Scientist: Our nanobody covers a largely helical, arginine-rich surface and a neighbouring loop on the cell division protein FtsJ from Cohnella, possibly a single domain of it.

The target sequence is MKNLFLDDKRVAPDGYVLVKSVRQCIEYLERNAVARLSLDYNLGKNKPKGYRVALYMVRRKKFPPHITIHSNSPRGRMKMYRLLARHKPKGVSLEIRPLPTPLK

The starting nanobody is QVKLEESGGGLVQAGGSLRLSCAASGSTSSIFMVGWFRQAPGKEREFVADILLIFGKTYYADSVKGRFTIYRDNYKNTVYLQMNSLKPEDTAVYYCNALIDEGGYDYWGQGTQVTVSS

The predicted pose of the binder on its target:
Amino acid sequence: MKNLFLDDKRVAPDGYVLVKSVRQCIEYLERNAVARLSLDYNLGKNKPKGYRVALYMVRRKKFPPHITIHSNSPRGRMKMYRLLARHKPKGVSLEIRPLPTPLK
Amino acid sequence: QVKLEESGGGLVQAGGSLRLSCAASGSTSSIFMVGWFRQAPGKEREFVADILLIFGKTYYADSVKGRFTIYRDNYKNTVYLQMNSLKPEDTAVYYCNALIDEGGYDYWGQGTQVTVSS
């Protein structure tokens, strides 16, 4: 299984595959088993927001076991968090984190 | 830019069928997901069905599963919603939605009215 990091600007943490858009993220989720998914909200000017990946997961009932929201957008991360928390199966972990940091 | 035109709505008796069409024009090559949503008076807009175009993968709301079928005609840049066994509770304005990689915004059609009489 793979770890997936959705972000248009940041470098992915070690052990994560980087995707830079909603399209790339959704296509990867359709083709691959993903253990850990970390989501940003803002993905560039005039690009679909990461919230669309959360909607995709809810509509398709397809959740990675571990979901992190790493967005710095307070409203964007809470929008994604409320949606996922309301609909996720009990075995799925969901957390909000600041930007990923190296191990210290 | 992408423009969406819905058609095929109308008045139908319960148990009847309708086929909705969502024709896309403009920069259509960047569309990767198309969906149908509906809104009844006084209710929030709700998901009906979508299709992920690259894989042809479809998904349906529980309330329409087995009765509605979404499918694509690549030659016409058109996505269809075949609605069978219609019920009065299916009465709503139906909206097409397209998600594109470029341009940054969801595109919505104008809506088409479906009215199912008992």

Colleague: All structures and binding outcomes here are computed, not measured. Numbering is sequential along each chain, with no antibody scheme. At the start, the binder's CDR1 lies against target V22 and R23, CDR2 against I26, E27, E30, R31 and R60, and CDR3 against R23, N46 and R52. The framework reaches target R59.

Scientist: The first trial mutates S to N at binder position 30, in CDR1. What happens?

Colleague: It is predicted to be neutral. Either small polar side chain only grazes target R23, so serine stays.

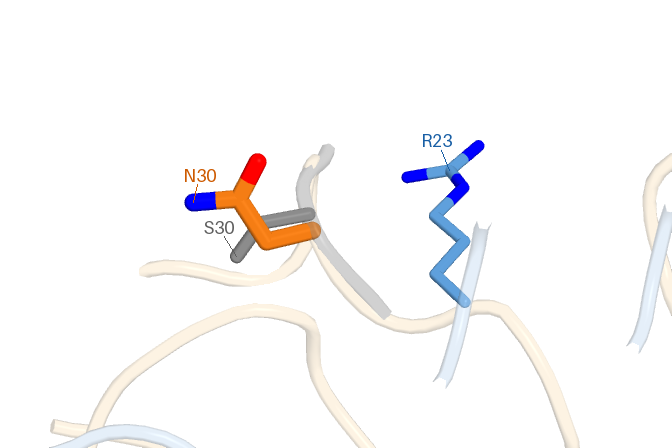
S to N at position 30 near target R23, with the old side chain gray, the new one orange and target residues blue. These views use one predicted model apiece and draw its polar contacts as dashes; only those that persist from model to model count as bonds in the text.

Scientist: And that same mutation with L to Y at position 99, in CDR3?

Colleague: The pair ranks lower. The leucine lightly touches target R52, but the variant has no reliable placement. Since N30 alone is neutral, tyrosine is the likelier cause.

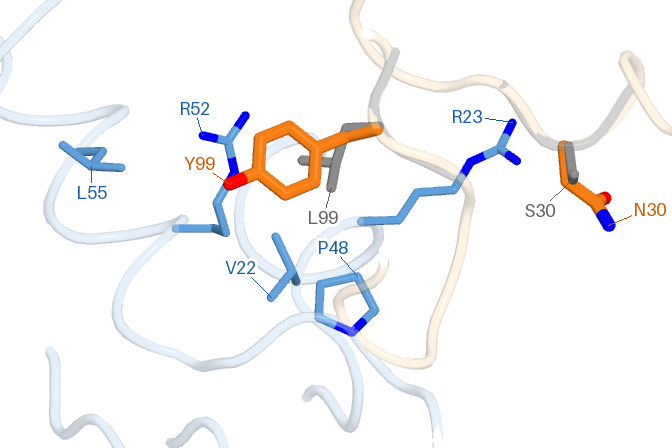
L to Y at 99 and S to N at 30, overlaid on the earlier pose, with target V22, R23, P48, R52 and L55.

Scientist: What about M to L at position 33, in CDR1?

Colleague: The modelled interaction gets stronger. Methionine skims target I26, Y56 and R60, whereas leucine settles against Y56. Its branched, less flexible side chain may fit that ring better. L33 joins the baseline.

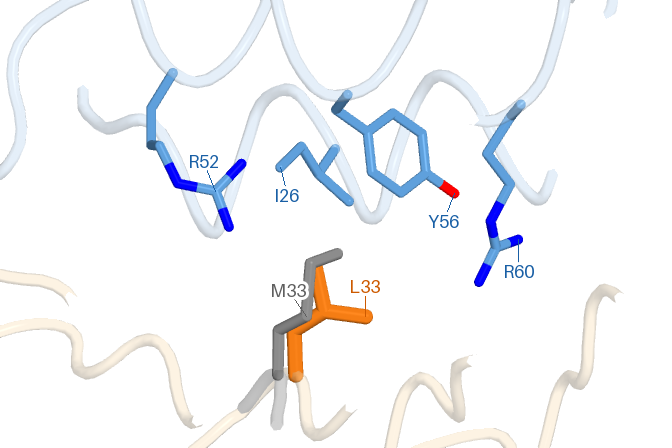
M to L at position 33, with target I26, R52, Y56 and R60.

Scientist: Next is F to T at position 55, in CDR2.

Colleague: Predicted binding is reduced. Phenylalanine rests on target E27 and R31, whose carbon stems can support a ring. The smaller threonine only brushes R23, I26 and E27, and the binder docks differently. We keep F55.

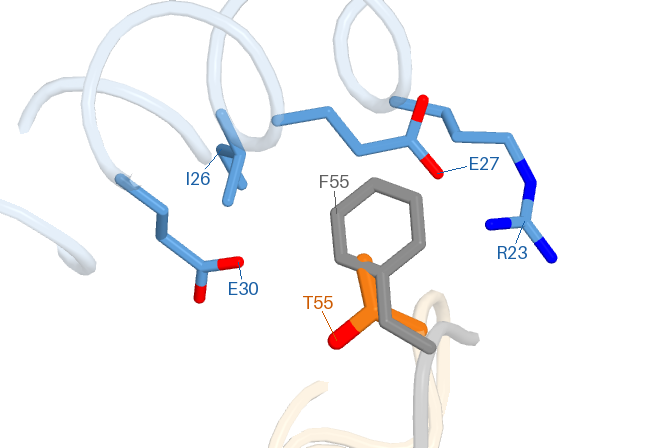
F to T at position 55, the old binder overlaid on the new pose, with target R23, I26, E27 and E30.

Scientist: How does L to N at position 99 fare?

Colleague: It ranks far lower. In this baseline leucine lies against target R52, and with asparagine no dependable pose emerges. A polar amide is probably a poor substitute for that nonpolar contact.

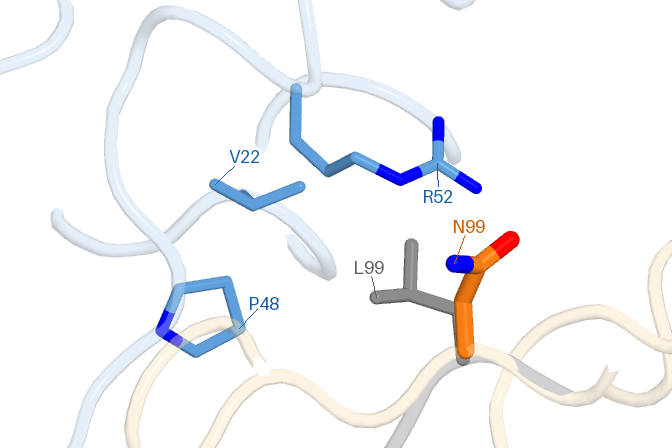
L to N at position 99, overlaid on the earlier pose, with target V22, P48 and R52.

Scientist: Suppose we combine K to S at position 57, in CDR2, with L to F at position 99?

Colleague: That is predicted to strengthen binding greatly. Lysine only grazes target E30 and R60, while serine fits against E30 and hydrogen-bonds to both. Phenylalanine extends leucine's contact with R52 to target I26, L55 and R59, apparently filling a nonpolar patch.

Elsewhere, binder F47 meets target R59, binder D62 forms a salt bridge with K61, and the backbone of binder Y105 bonds to R52, although L33 leaves Y56. Neither mutation can take sole credit, and both enter the baseline.

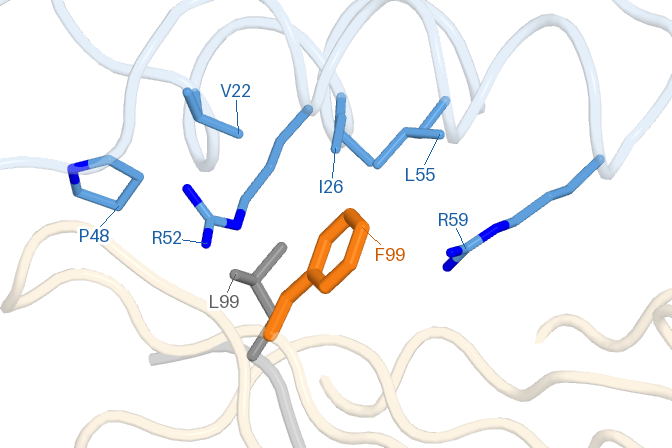
L to F at position 99, with target V22, I26, P48, R52, L55 and R59.

Scientist: What does I to K at position 51, in CDR2, do?

Colleague: It is predicted to be strongly deleterious. Isoleucine has only marginal contact with target R60, and the variant cannot be placed reliably, so contacts explain little. This position usually faces a nanobody's core, where a charge could disturb the fold.

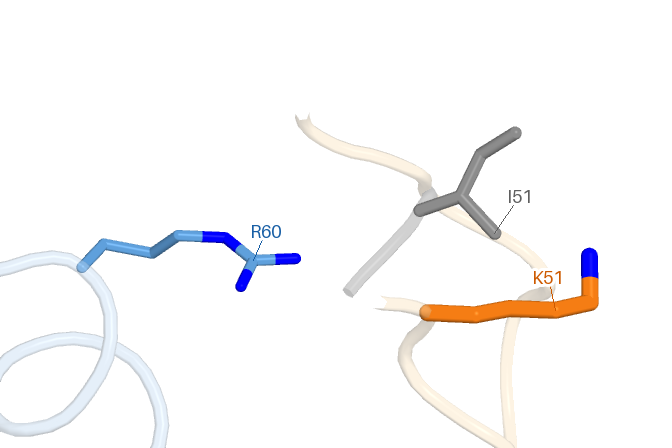
I to K at position 51, with target R60.

Scientist: And Y to L at position 59, also in CDR2?

Colleague: The modelled interaction gets much weaker. Tyrosine lies along target R60 and hydrogen-bonds to its backbone. Leucine keeps the packing but cannot supply that bond. The binder shifts, with F32 leaving target R23 for R52, L55 and Y56. Y59 stays.

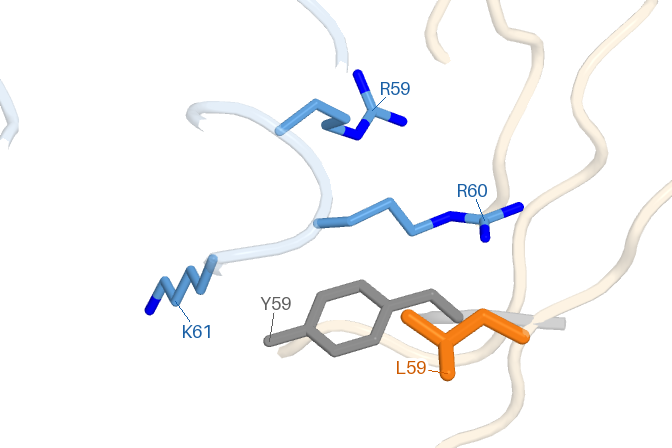
Y to L at position 59, with target R59, R60 and K61.

Scientist: Take F to L at position 32, in CDR1.

Colleague: That ranks lower. The ring spans target V22 and R23, but leucine holds only R23. Despite new contacts elsewhere, binder L52 loses target I26 and Y59 loses its bond to R60. The larger ring may help seat the neighbouring loop.

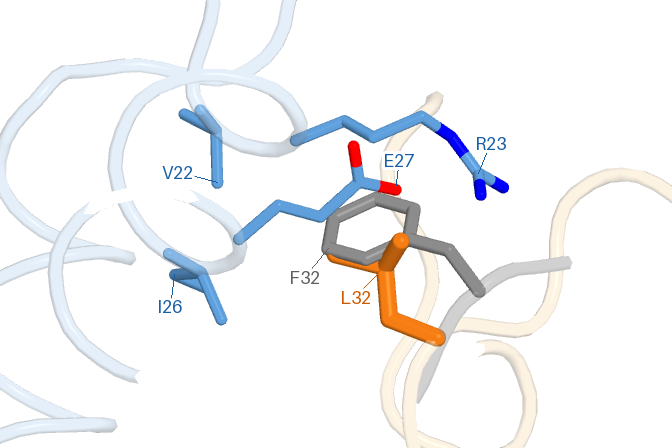
F to L at position 32, with target V22, R23, I26 and E27.

Scientist: What about G to Q at position 104 with D to K at position 106, both in CDR3?

Colleague: Predicted binding is sharply reduced, and no trustworthy pose remains. In the baseline, the G104 backbone hydrogen-bonds to target R52, and D106 forms a salt bridge with it. Lysine could repel that arginine, though this trial cannot separate the mutations.

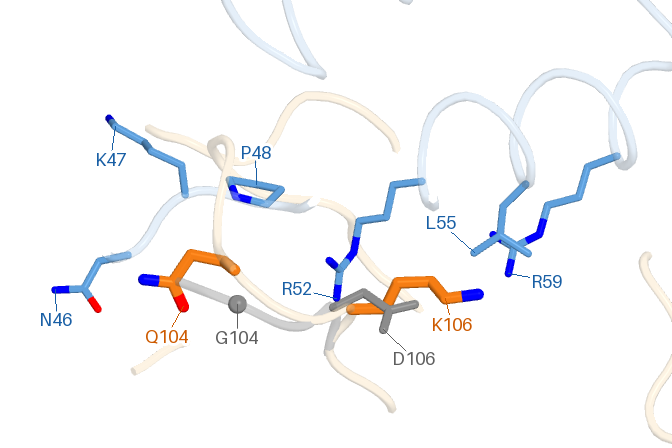
G to Q at 104 and D to K at 106, overlaid on the earlier pose, with target N46, K47, P48, R52, L55 and R59.

Scientist: And D to S at position 106 alone?

Colleague: That too ranks far lower. Serine loses the salt bridge to target R52 and finds no lasting partner. The binder shifts, giving up F32 on target R23 and F47 on R59 for other contacts. The negative charge appears to anchor it, so D106 stays.

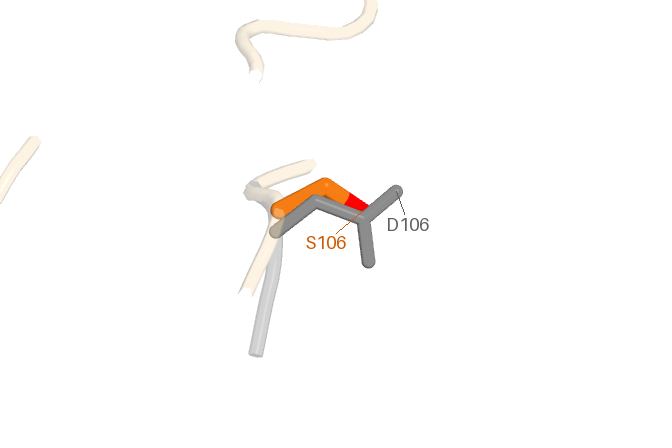
D to S at position 106, with the old binder overlaid on the new pose.

Scientist: How about I to T at position 100, in CDR3?

Colleague: Predicted binding is improved. Isoleucine grazes target P48, threonine grazes P48 and R52, and binder F32 gains target I26. These small differences don't clearly explain the gain, though a polar residue may suit a partly exposed spot. T100 is carried forward.

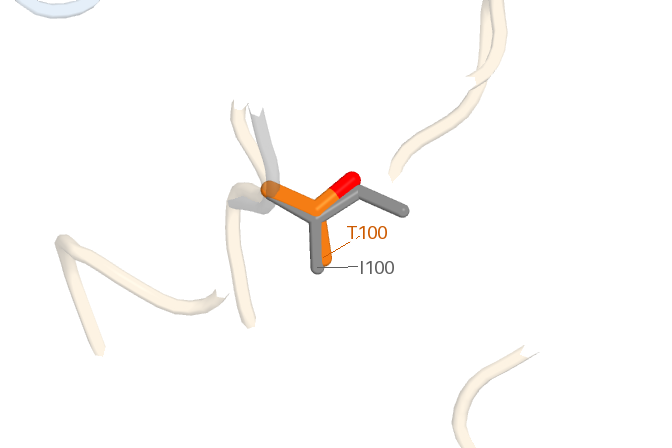
Close-up of I to T at position 100.

Scientist: Now S to G at position 57 with Y to H at position 59?

Colleague: Together they are predicted to weaken binding greatly. Glycine keeps its backbone bond to target R60 but loses E30. Histidine still lies on R60, without tyrosine's bond to its backbone. Binder D50 gains a salt bridge with target R59, but G104 and Y105 release R52. Either mutation could be responsible.

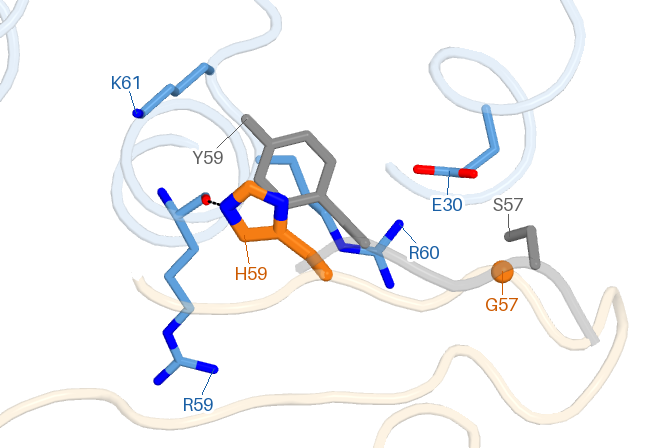
Y to H at 59 and S to G at 57, with target E30, R59, R60 and K61.

Scientist: And S to N at position 57 with E to L at position 102, in CDR3?

Colleague: The modelled interaction gets weaker. Asparagine preserves the hydrogen bonds to target E30 and R60, but not serine's close fit against E30. Leucine trades glutamate's salt bridge with target K47 for glancing contact with N46 and P48. Binder L52 also loses target I26. The blame can't be apportioned, and neither mutation is kept.

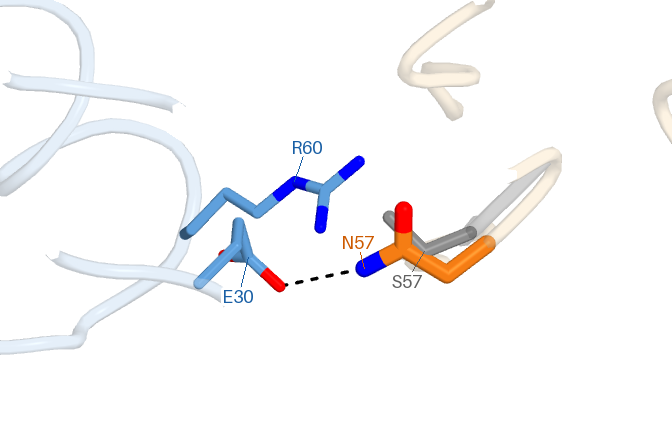
S to N at position 57, with target E30 and R60.

Scientist: What if F to T at position 55 comes with Y to G at position 105, in CDR3?

Colleague: Predicted binding is essentially unchanged, so the baseline stands. Phenylalanine covers target E27, E30 and R31, while threonine retains only R31. Glycine lacks the backbone bond Y105 makes to target R52. The contacts don't explain why T55 is tolerated here; the newer baseline or the accompanying glycine may compensate.

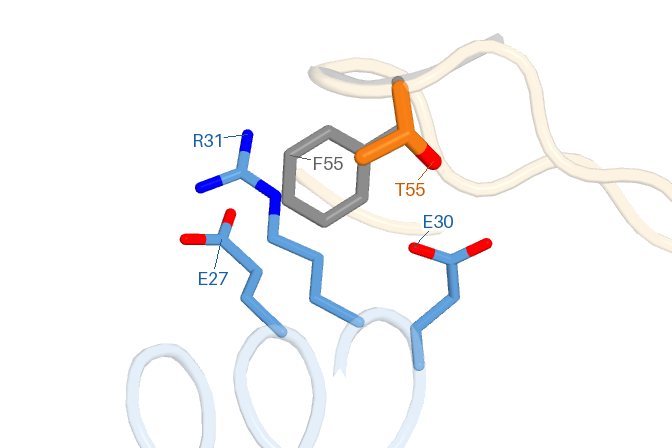
F to T at position 55, with target E27, E30 and R31.

Scientist: Then G to N at position 104?

Colleague: It is predicted to be neutral. The bond to target R52 comes from the backbone, and asparagine keeps it. Glycine stays, though it seems replaceable.

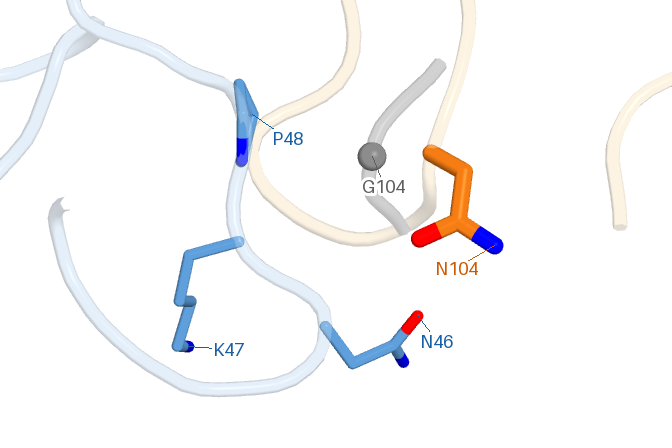
G to N at position 104, with target N46, K47 and P48.

Scientist: And F to Y at position 99?

Colleague: That ranks lower. Tyrosine keeps target I26 and R52 but loses L55 and R59. Binder D50 picks up R59, while G104 loses its bond to R52. The hydroxyl probably fits poorly in this nonpolar patch, consistent with the earlier tyrosine and asparagine results.

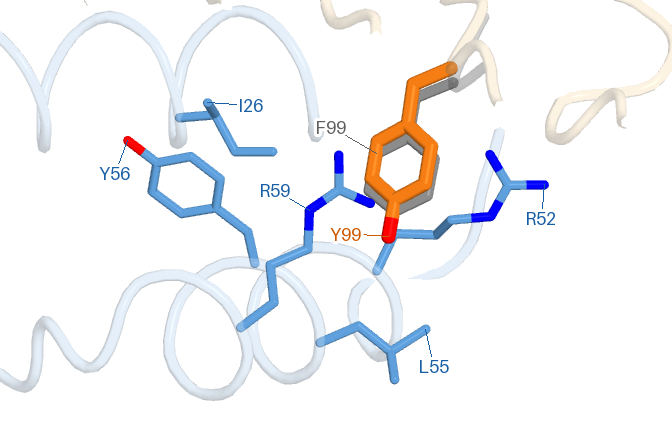
F to Y at position 99, with target I26, R52, L55, Y56 and R59.

Scientist: Which design is best overall?

Colleague: The one carrying M to L at 33, K to S at 57, L to F at 99 and I to T at 100. It ranks far higher than the start, with a confidently predicted interface.

Its sequence is QVKLEESGGGLVQAGGSLRLSCAASGSTSSIFLVGWFRQAPGKEREFVADILLIFGSTYYADSVKGRFTIYRDNYKNTVYLQMNSLKPEDTAVYYCNAFTDEGGYDYWGQGTQVTVSS

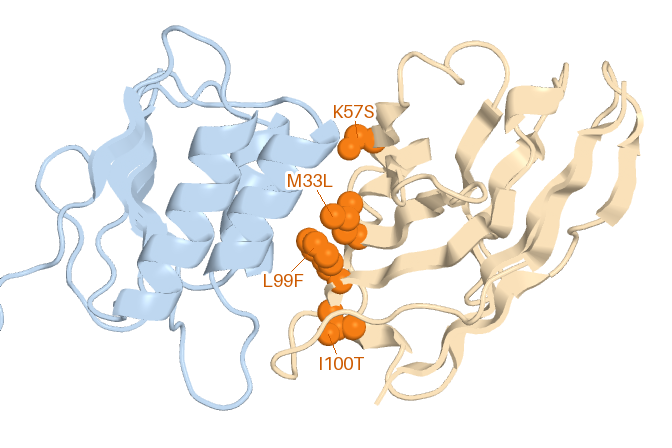
The whole final complex, with the target pale blue, the binder pale orange and the changed side chains as orange spheres.

Scientist: So what does this target want from a binder?

Colleague: The predictions favor aromatic packing surrounded by well-placed polar partners. Binder F99 covers target I26, R52, L55 and R59, and F32 covers V22, R23 and I26. Binder D106 supplies the negative charge for target R52, while Y59 offers both a ring and a hydrogen bond to R60. Small, polar S57 suits target E30, and acidic D50, D101 and E102 pair with target R60, R23 and K47, though none of these four is tested alone.

The predictions also favor leucine at binder position 33 and threonine at 100. Positions 30 and 104 tolerate asparagine, and the value of F55 depends on context. Avoid polar groups at 99, leucine at 32 or 59, lysine at 51, and losing the acid at 106.